How does a small helical protein get a grip on a surface that is mostly grease? Our target was an enoyl-CoA hydratase from Caballeronia, and the site was crowded with tryptophan, phenylalanine and leucine. Such side chains offer plenty of area to bury but little direction, with only scattered polar groups, such as the indole NH of tryptophan, to accept a more specific partner.

The target sequence was: MKVAFFKGKHPGWKGWLGVLTKWWTCGPYSHCELVFGTQASTGLSTCWSSTWLDKGVRCAQIVLDPAMWDVIDVPTTAEQDAAALAWFKANEGAPYDTLALFGFLFRPLKGVGNRYFCDEACLEAMGFPEAWRYDPNSAYQLLLGVAGLLEANVKCGMVPHQLAPLESV

The starting binder, 84 residues long, was: SRHMSKKELKKIMEAMIKDLDKMPDDPTKDLKQFIEFLAEFLEAFLESYGTEEDKKELAEAKKKGISKKEMRRLMQKWINKYLN

A model of the two together, with the target as the first chain:
Amino acid sequence: MKVAFFKGKHPGWKGWLGVLTKWWTCGPYSHCELVFGTQASTGLSTCWSSTWLDKGVRCAQIVLDPAMWDVIDVPTTAEQDAAALAWFKANEGAPYDTLALFGFLFRPLKGVGNRYFCDEACLEAMGFPEAWRYDPNSAYQLLLGVAGLLEANVKCGMVPHQLAPLESV
Amino acid sequence: SRHMSKKELKKIMEAMIKDLDKMPDDPTKDLKQFIEFLAEFLEAFLESYGTEEDKKELAEAKKKGISKKEMRRLMQKWINKYLN
Repeated sequence: MKVAFFKGKHPGWKGWLGVLTKWWTCGPYSHCELVFGTQASTGLSTCWSSTWLDKGVRCAQIVLDPAMWDVIDVPTTAEQDAAALAWFKANEGAPYDTLALFGFLFRPLKGVGNRYFCDEACLEAMGFPEAWRYDPNSAYQLLLGVAGLLEANVKCGMVPHQLAPLESV
Repeated sequence: SRHMSKKELKKIMEAMIKDLDKMPDDPTKDLKQFIEFLAEFLEAFLESYGTEEDKKELAEAKKKGISKKEMRRLMQKWINKYLN
């Protein structure tokens, strides 16, 4: 599963959506997307997340320009990929969590089960517990660490592809 | 604890006012979206700094539809009240 993290800048007033997040979380990332495939002919990637501008959970076609995006490849199973996509389709149109957006400025807040911040939606779709605790920068570090541990286990033969689901541990 | 200082918050809100001032007065979709964003920011701001009277004032303004001029006035008022 590929997860894209936005490190760019939006023009005009829309830049404020990212400035507050980056400032508060002390990191370069203001947004994230789950990536479900890239069309080779156009370079457009099919991405799912939740944004304020789109009023919540939605699918978008995005050119993931490396100048604006960093991508993590988490070695998930095909079943985990399908479950993440199913979660997004079941939650399409769920409203954006504006309190999470500004709550990072003042105080962490437990998420409301039908409202999602961008990284919250991505982590929920991936099956992580308590996704509301993360911001885009802490989610980046979480997934980078998980991907590194999973890749090391695959190389050592401890976790052959699809043999040891996380719940068995 | 990780809190934005009053000085930093004042600078941010003043910069938001400058961006608002740059936009045409015409009630375009773009202006309407920015005013919606600023209103949600002010709701969070007032949860941390404001009185119940301030929260009611913002709620009433939202019901009427907040113009560019009214948004500028509210932001400047609450900068002056809480951040100076």

Every effect described here rests on a computer model's assessment of a predicted interface, so neither structures nor outcomes were measured.

At the start, the binder's first helix lay against target W16, L20 and W23, while its second ran from target W13 past W52 to F102 and F106. Each mutant was built from the current lead and compared with it.

## Mutant 1: position 40

Changing E to D at position 40, in the second helix, was predicted to be beneficial. The glutamate had touched and hydrogen bonded to both target W52 and T98. Aspartate kept the bond to W52 and rested against T98 without bonding to it. Perhaps the shorter acid fitted this space with less strain. This mutant became the current lead.

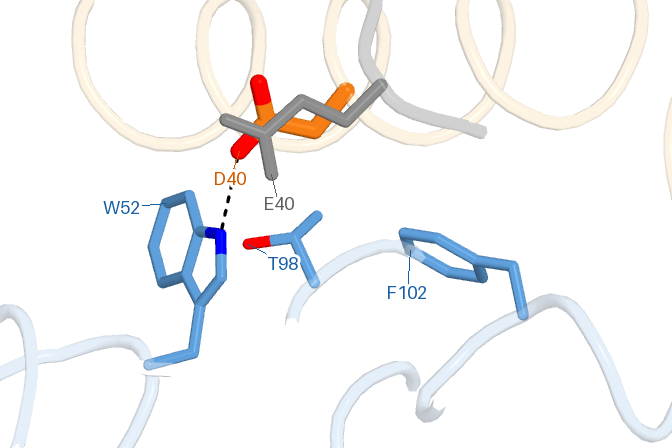
E to D at position 40 beside target W52, T98 and F102, with the old side chain in gray, the new one in orange and target residues in blue. The close-ups each come from a single predicted structure, whose polar contacts are dashed; the text counts only contacts that most of the models share.

## Mutant 2: position 47

Further along that helix, E to K at position 47 was predicted to be neutral. The glutamate had no consistent partner, whereas lysine reached target L99. Neither that contact nor the reversed charge seemed to count for much, and the lead stayed.

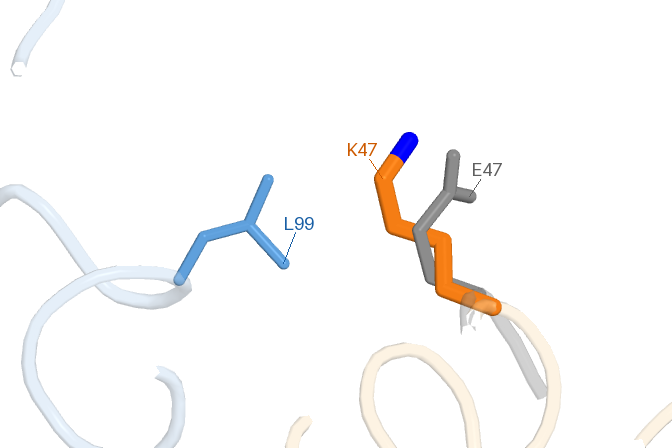
E to K at position 47, with target L99.

## Mutant 3: positions 30 and 34

With D to E at position 30 and F to P at position 34, the binder was about as likely to bind, by the model. E30 gave up the hydrogen bond to target W13, while proline still met target W13 and W16. The first helix gained contacts with target V19 and W23 and lost some with W16, and binder E36 left target W52. Gains and losses may have cancelled. Neither mutation was kept.

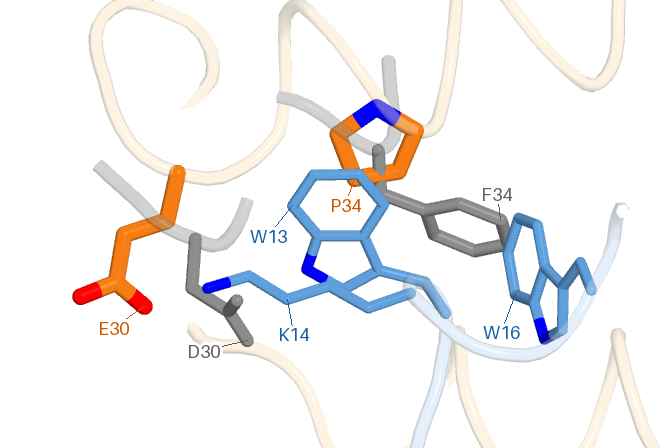
D to E at position 30 and F to P at position 34, with target W13, K14 and W16.

## Mutant 4: position 23

In the loop after the first helix, M to V at position 23 was computed to make little difference. Valine fell short of target W13, which methionine had touched, and binder E8 lost target W23. Those contacts appeared dispensable, and the lead was unchanged.

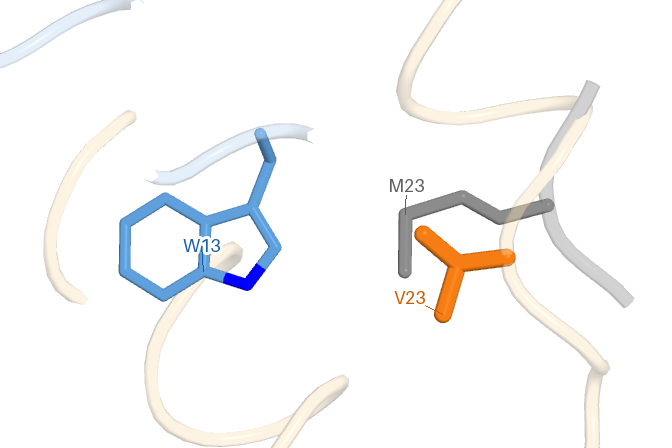
M to V at position 23, with target W13.

## Mutant 5: positions 12 and 47

The mutant with I to A at position 12 and E to L at position 47 was predicted to bind better. In the first helix, alanine kept target W16 but released L20, which binder M16 now reached. L47 gave target L99 a hydrophobic neighbor, and binder R2 formed a backbone-to-backbone hydrogen bond with target W24. A smaller residue at 12 may have let the helix settle closer, but the credit could not be divided. Both mutations entered the lead.

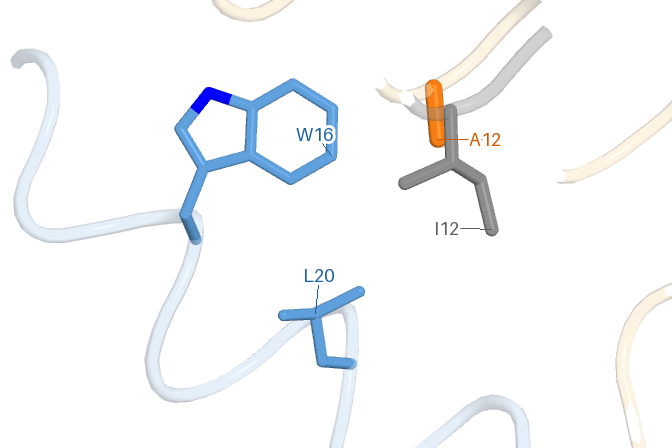
I to A at position 12, with target W16 and L20.

## Mutant 6: position 80

N to G at position 80, in the fourth helix, was computed to be favorable. Neither residue made a lasting contact with the target, so the contacts did not explain the gain. The glycine was carried forward in the new lead.

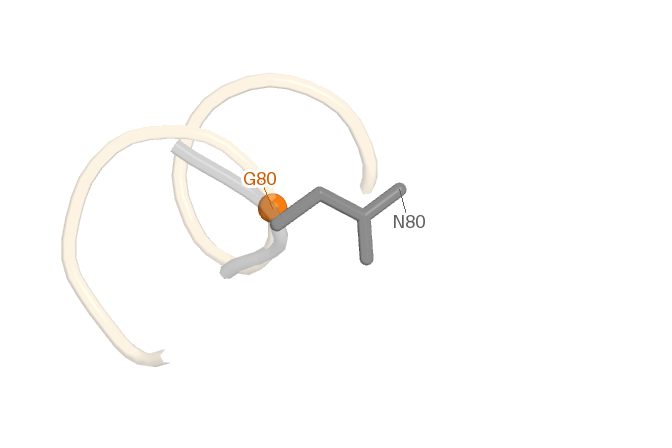
N to G at position 80, with no target residue near enough to draw.

## Mutant 7: position 37

F to L at position 37 was predicted to be strongly deleterious. From the second helix, the phenylalanine had sat among target W13, W16, L17, W52 and F102. Leucine retained all but W16. Elsewhere, binder A12 also lost W16, D30 lost its bond to target W13 and L47 left target F106, its partner in the current lead. This aromatic cluster seemed to need a full ring, so F37 stayed.

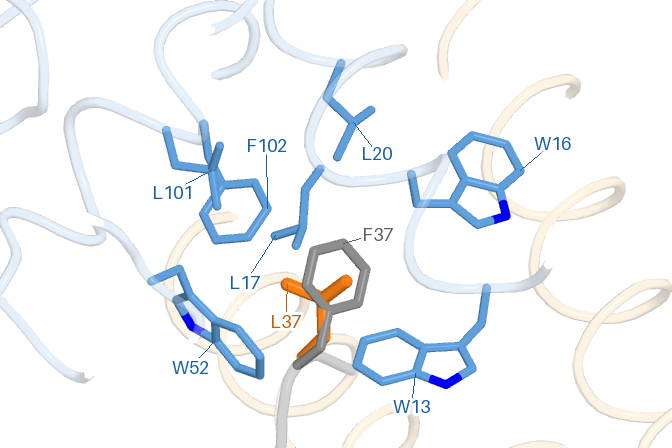
F to L at position 37, amid target W13, W16, L17, W52 and F102.

## Mutant 8: position 2

Near the N terminus, R to Q at position 2 left the binder less likely to bind, by the model. Arginine had lain against target W23, W24 and C26, with its backbone bonded to W24. Glutamine kept only C26. A long, cationic side chain suits tryptophan rings and may have held the backbone in place. The mutation was dropped.

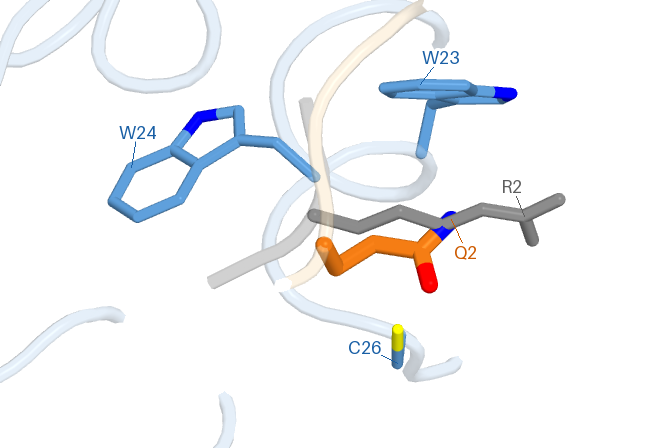
R to Q at position 2, with target W23, W24 and C26.

## Mutant 9: positions 12 and 28

Combining A to L at position 12 with T to S at position 28 was computed to be unfavorable. Leucine touched target L20 as well as W16, but the hydrogen bonds from binder R2 to target W24 and from binder D30 to target W13 disappeared. Loop position 28 had no regular target contact either way. The R2 backbone bond to W24 had also been absent with isoleucine at 12, hinting that bulk there disturbed the fit, though the serine could not be excluded. The lead stood.

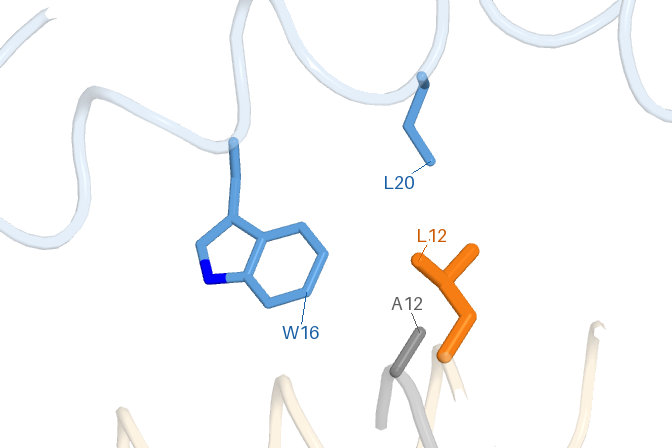
A to L at position 12, with target W16 and L20.

## Mutant 10: position 37

With F to A at position 37, the binder was predicted to bind far worse. The model could no longer place it reliably on the target. Losing the ring presumably emptied the middle of the aromatic cluster, in line with the leucine result. F37 was retained.

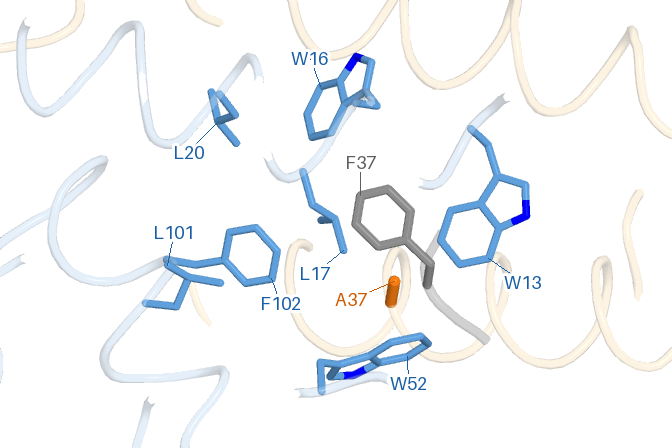
F to A at position 37, amid target W13, W16, L17, W52 and F102.

## Mutant 11: positions 23 and 44

M to I at position 23, together with A to G at position 44, was predicted to be deleterious. Isoleucine only grazed target W13. In the second helix, A44 had nestled against target F102 and F106, while glycine merely brushed F106, which binder H3 now touched. Since valine at 23 had been tolerated, the likelier cause was the glycine, which removed a methyl group and tends to loosen helices. Neither was adopted.

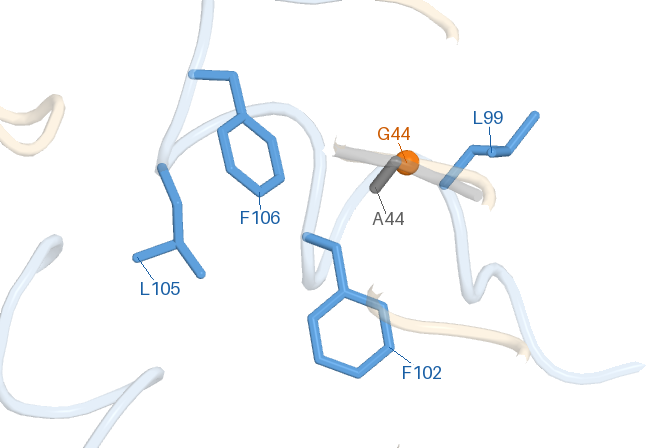
A to G at position 44, with target L99, F102, L105 and F106.

## Mutant 12: position 2

The mutant carrying R to I at position 2 was predicted to bind worse. The contacts with target W23, W24 and C26 vanished, backbone bond included, leaving a faint touch on target F104. Hydrophobicity alone apparently could not replace arginine's reach and charge, so R2 remained.

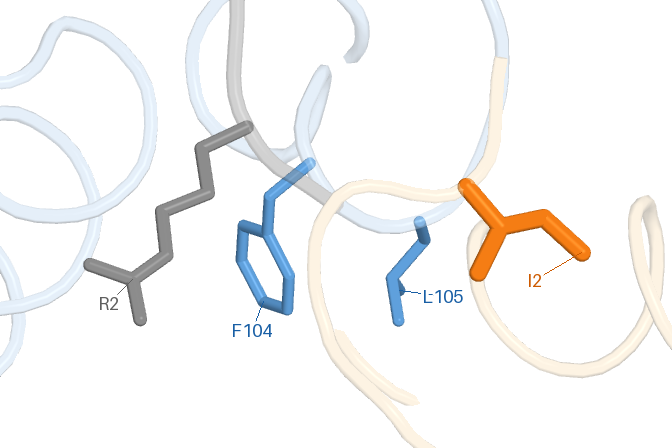
R to I at position 2, with target F104 and L105 and the old binder laid onto the new pose.

## Mutant 13: position 40

D to R at position 40 was computed to be highly unfavorable. In the current lead, aspartate bonded to target W52 and touched T98 and F102. Arginine only leaned on W52, and binder R2 lost target W23, C26 and its backbone bond to W24. A large cation that cannot accept a hydrogen bond seemed a poor match for this spot. The lead kept D40.

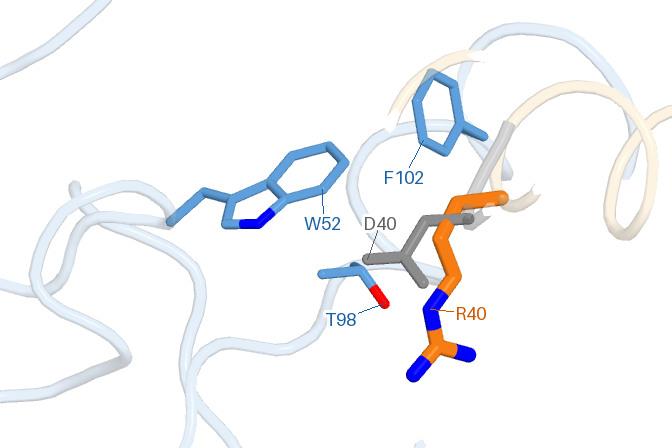
D to R at position 40, with target W52, T98 and F102.

## Mutant 14: position 30

D to L at position 30, early in the second helix, made the binder much less likely to bind, by the model. Aspartate's hydrogen bond to target W13 gave way to one through the backbone. Binder S48 lost its bond to the backbone of target L105, and R2 lost side-chain contact with target W24. Since mutant 3 had shed the W13 bond without net cost, the trouble may have been replacing an acid with a hydrophobe. The mutation was set aside.

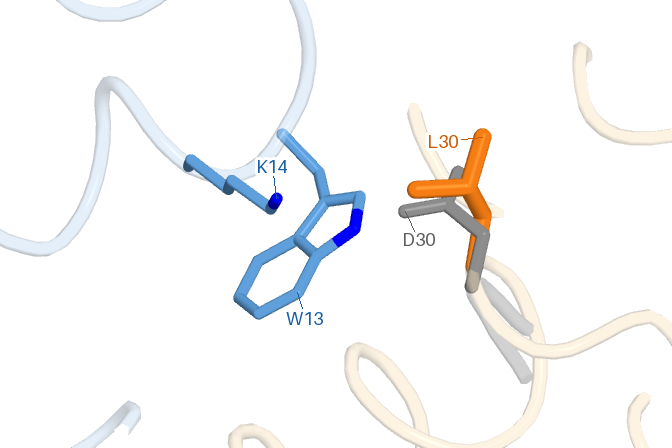
D to L at position 30, with target W13 and K14.

## Mutant 15: position 30

D to F at position 30 was predicted to be severely deleterious. No dependable binding arrangement emerged, so there were no new contacts to inspect. Even beside target W13, an aromatic ring did not substitute for the acid, again suggesting a polar position. D30 stayed.

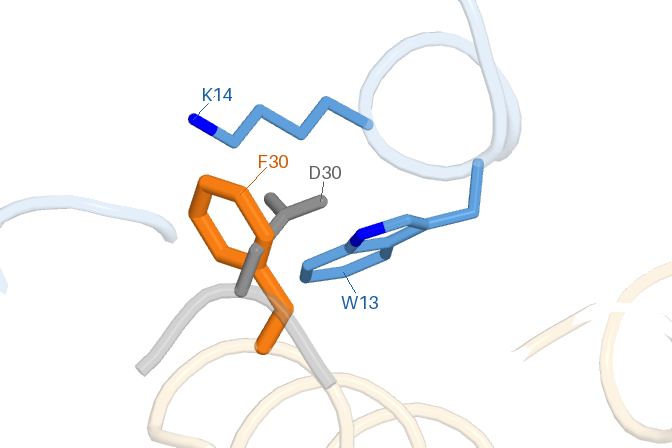
D to F at position 30, with target W13 and K14.

## Mutant 16: positions 2 and 30

Pairing R to K at position 2 with D to E at position 30 was computed to be unfavorable. Lysine preserved target W23, W24 and the backbone bond, but lost C26. E30 touched target W13 and bonded to it through the backbone, while binder M23 lost W13. Both charges were conserved, so side-chain shape probably mattered, at one position or both. The lead did not change.

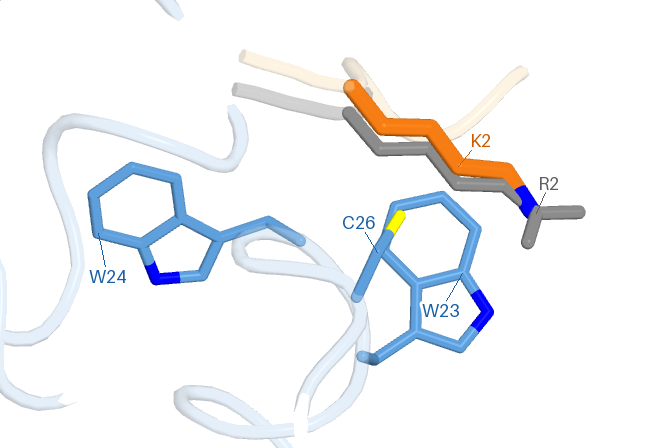
R to K at position 2, with target W23, W24 and C26.

## Mutant 17: positions 36 and 40

With E to R at position 36 and D to I at position 40, the binder was predicted to bind much worse. R36 still touched target W52, but the salt bridge to target K55 was gone, leaving like charges nearby. I40 kept contact with target W52, T98 and F102 without the hydrogen bond, and binder R2 lost target W23 and its bond to W24. Either missing acid could have been responsible, and both mutations were discarded.

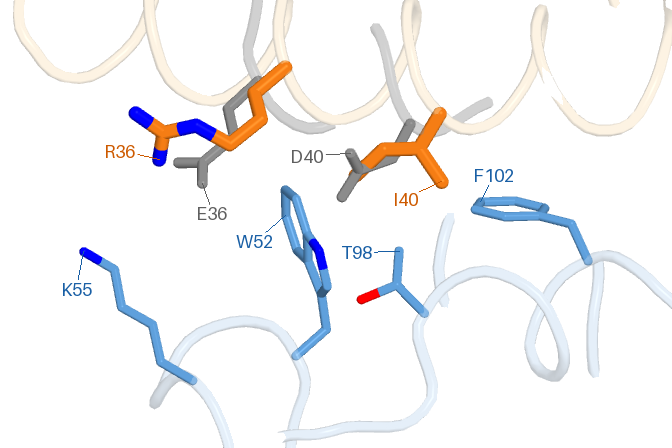
E to R at position 36 and D to I at position 40, with target W52, K55, T98 and F102.

## Mutant 18: positions 2 and 34

R to M at position 2 plus F to Q at position 34 left the binder far less likely to bind, by the model. Methionine only skimmed target W24 and F104, without the backbone bond. Glutamine kept target W13 but lost W16, which even proline had retained. Binder M4 and F41 also left target F104, and new contacts with target W13, L99 and F106 did not compensate. Both tryptophan-rich patches may have suffered, and the lead stayed.

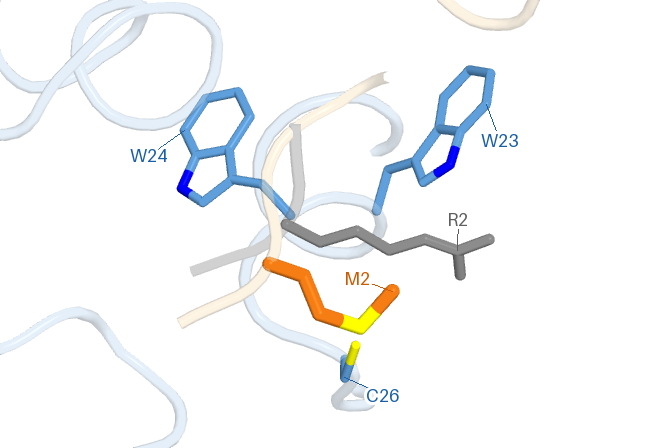
R to M at position 2, with target W23, W24 and C26.

## What the predictions favored

The best design was mutant 6, carrying I to A at position 12, E to D at position 40, E to L at position 47 and N to G at position 80. It was predicted to bind far better than the start, with a confidently modelled interface.

Its sequence was: SRHMSKKELKKAMEAMIKDLDKMPDDPTKDLKQFIEFLADFLEAFLLSYGTEEDKKELAEAKKKGISKKEMRRLMQKWIGKYLN

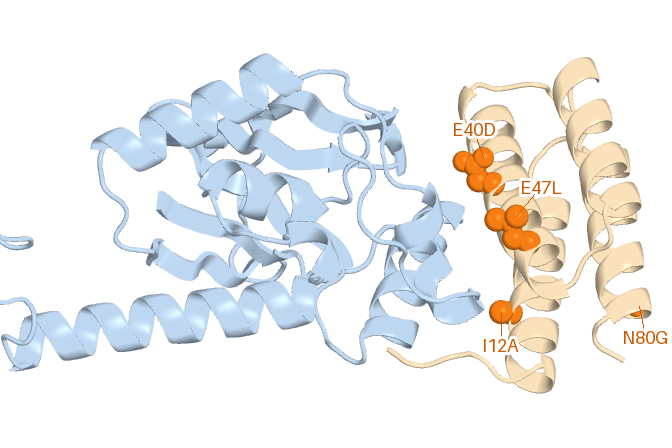
The whole final complex, with the target in pale blue, the binder in pale orange and the side chains that differ from the start as orange spheres.

The predictions favored an aromatic center, with binder F37 among target W13, W16, L17, W52 and F102, flanked by binder F34 and F41. Around it they favored short acids: D40 bonded to target W52 and D30 to target W13. Binder E36 paired with target K55, though it was never varied alone. At the N terminus, they preferred arginine at 2 against target W23, W24 and C26.

More tentatively, since the evidence came from paired mutations, they favored alanine at 12 against target W16, alanine at 44 against target F102 and F106, and leucine at 47. Glycine at 80 helped for no visible reason, and position 23 tolerated valine.

The things to avoid, by the model, were shrinking F37, replacing R2, and putting a hydrophobe at 30 or arginine at 40. Greasy as this site was, the predictions favored keeping charged residues around its hydrophobic center.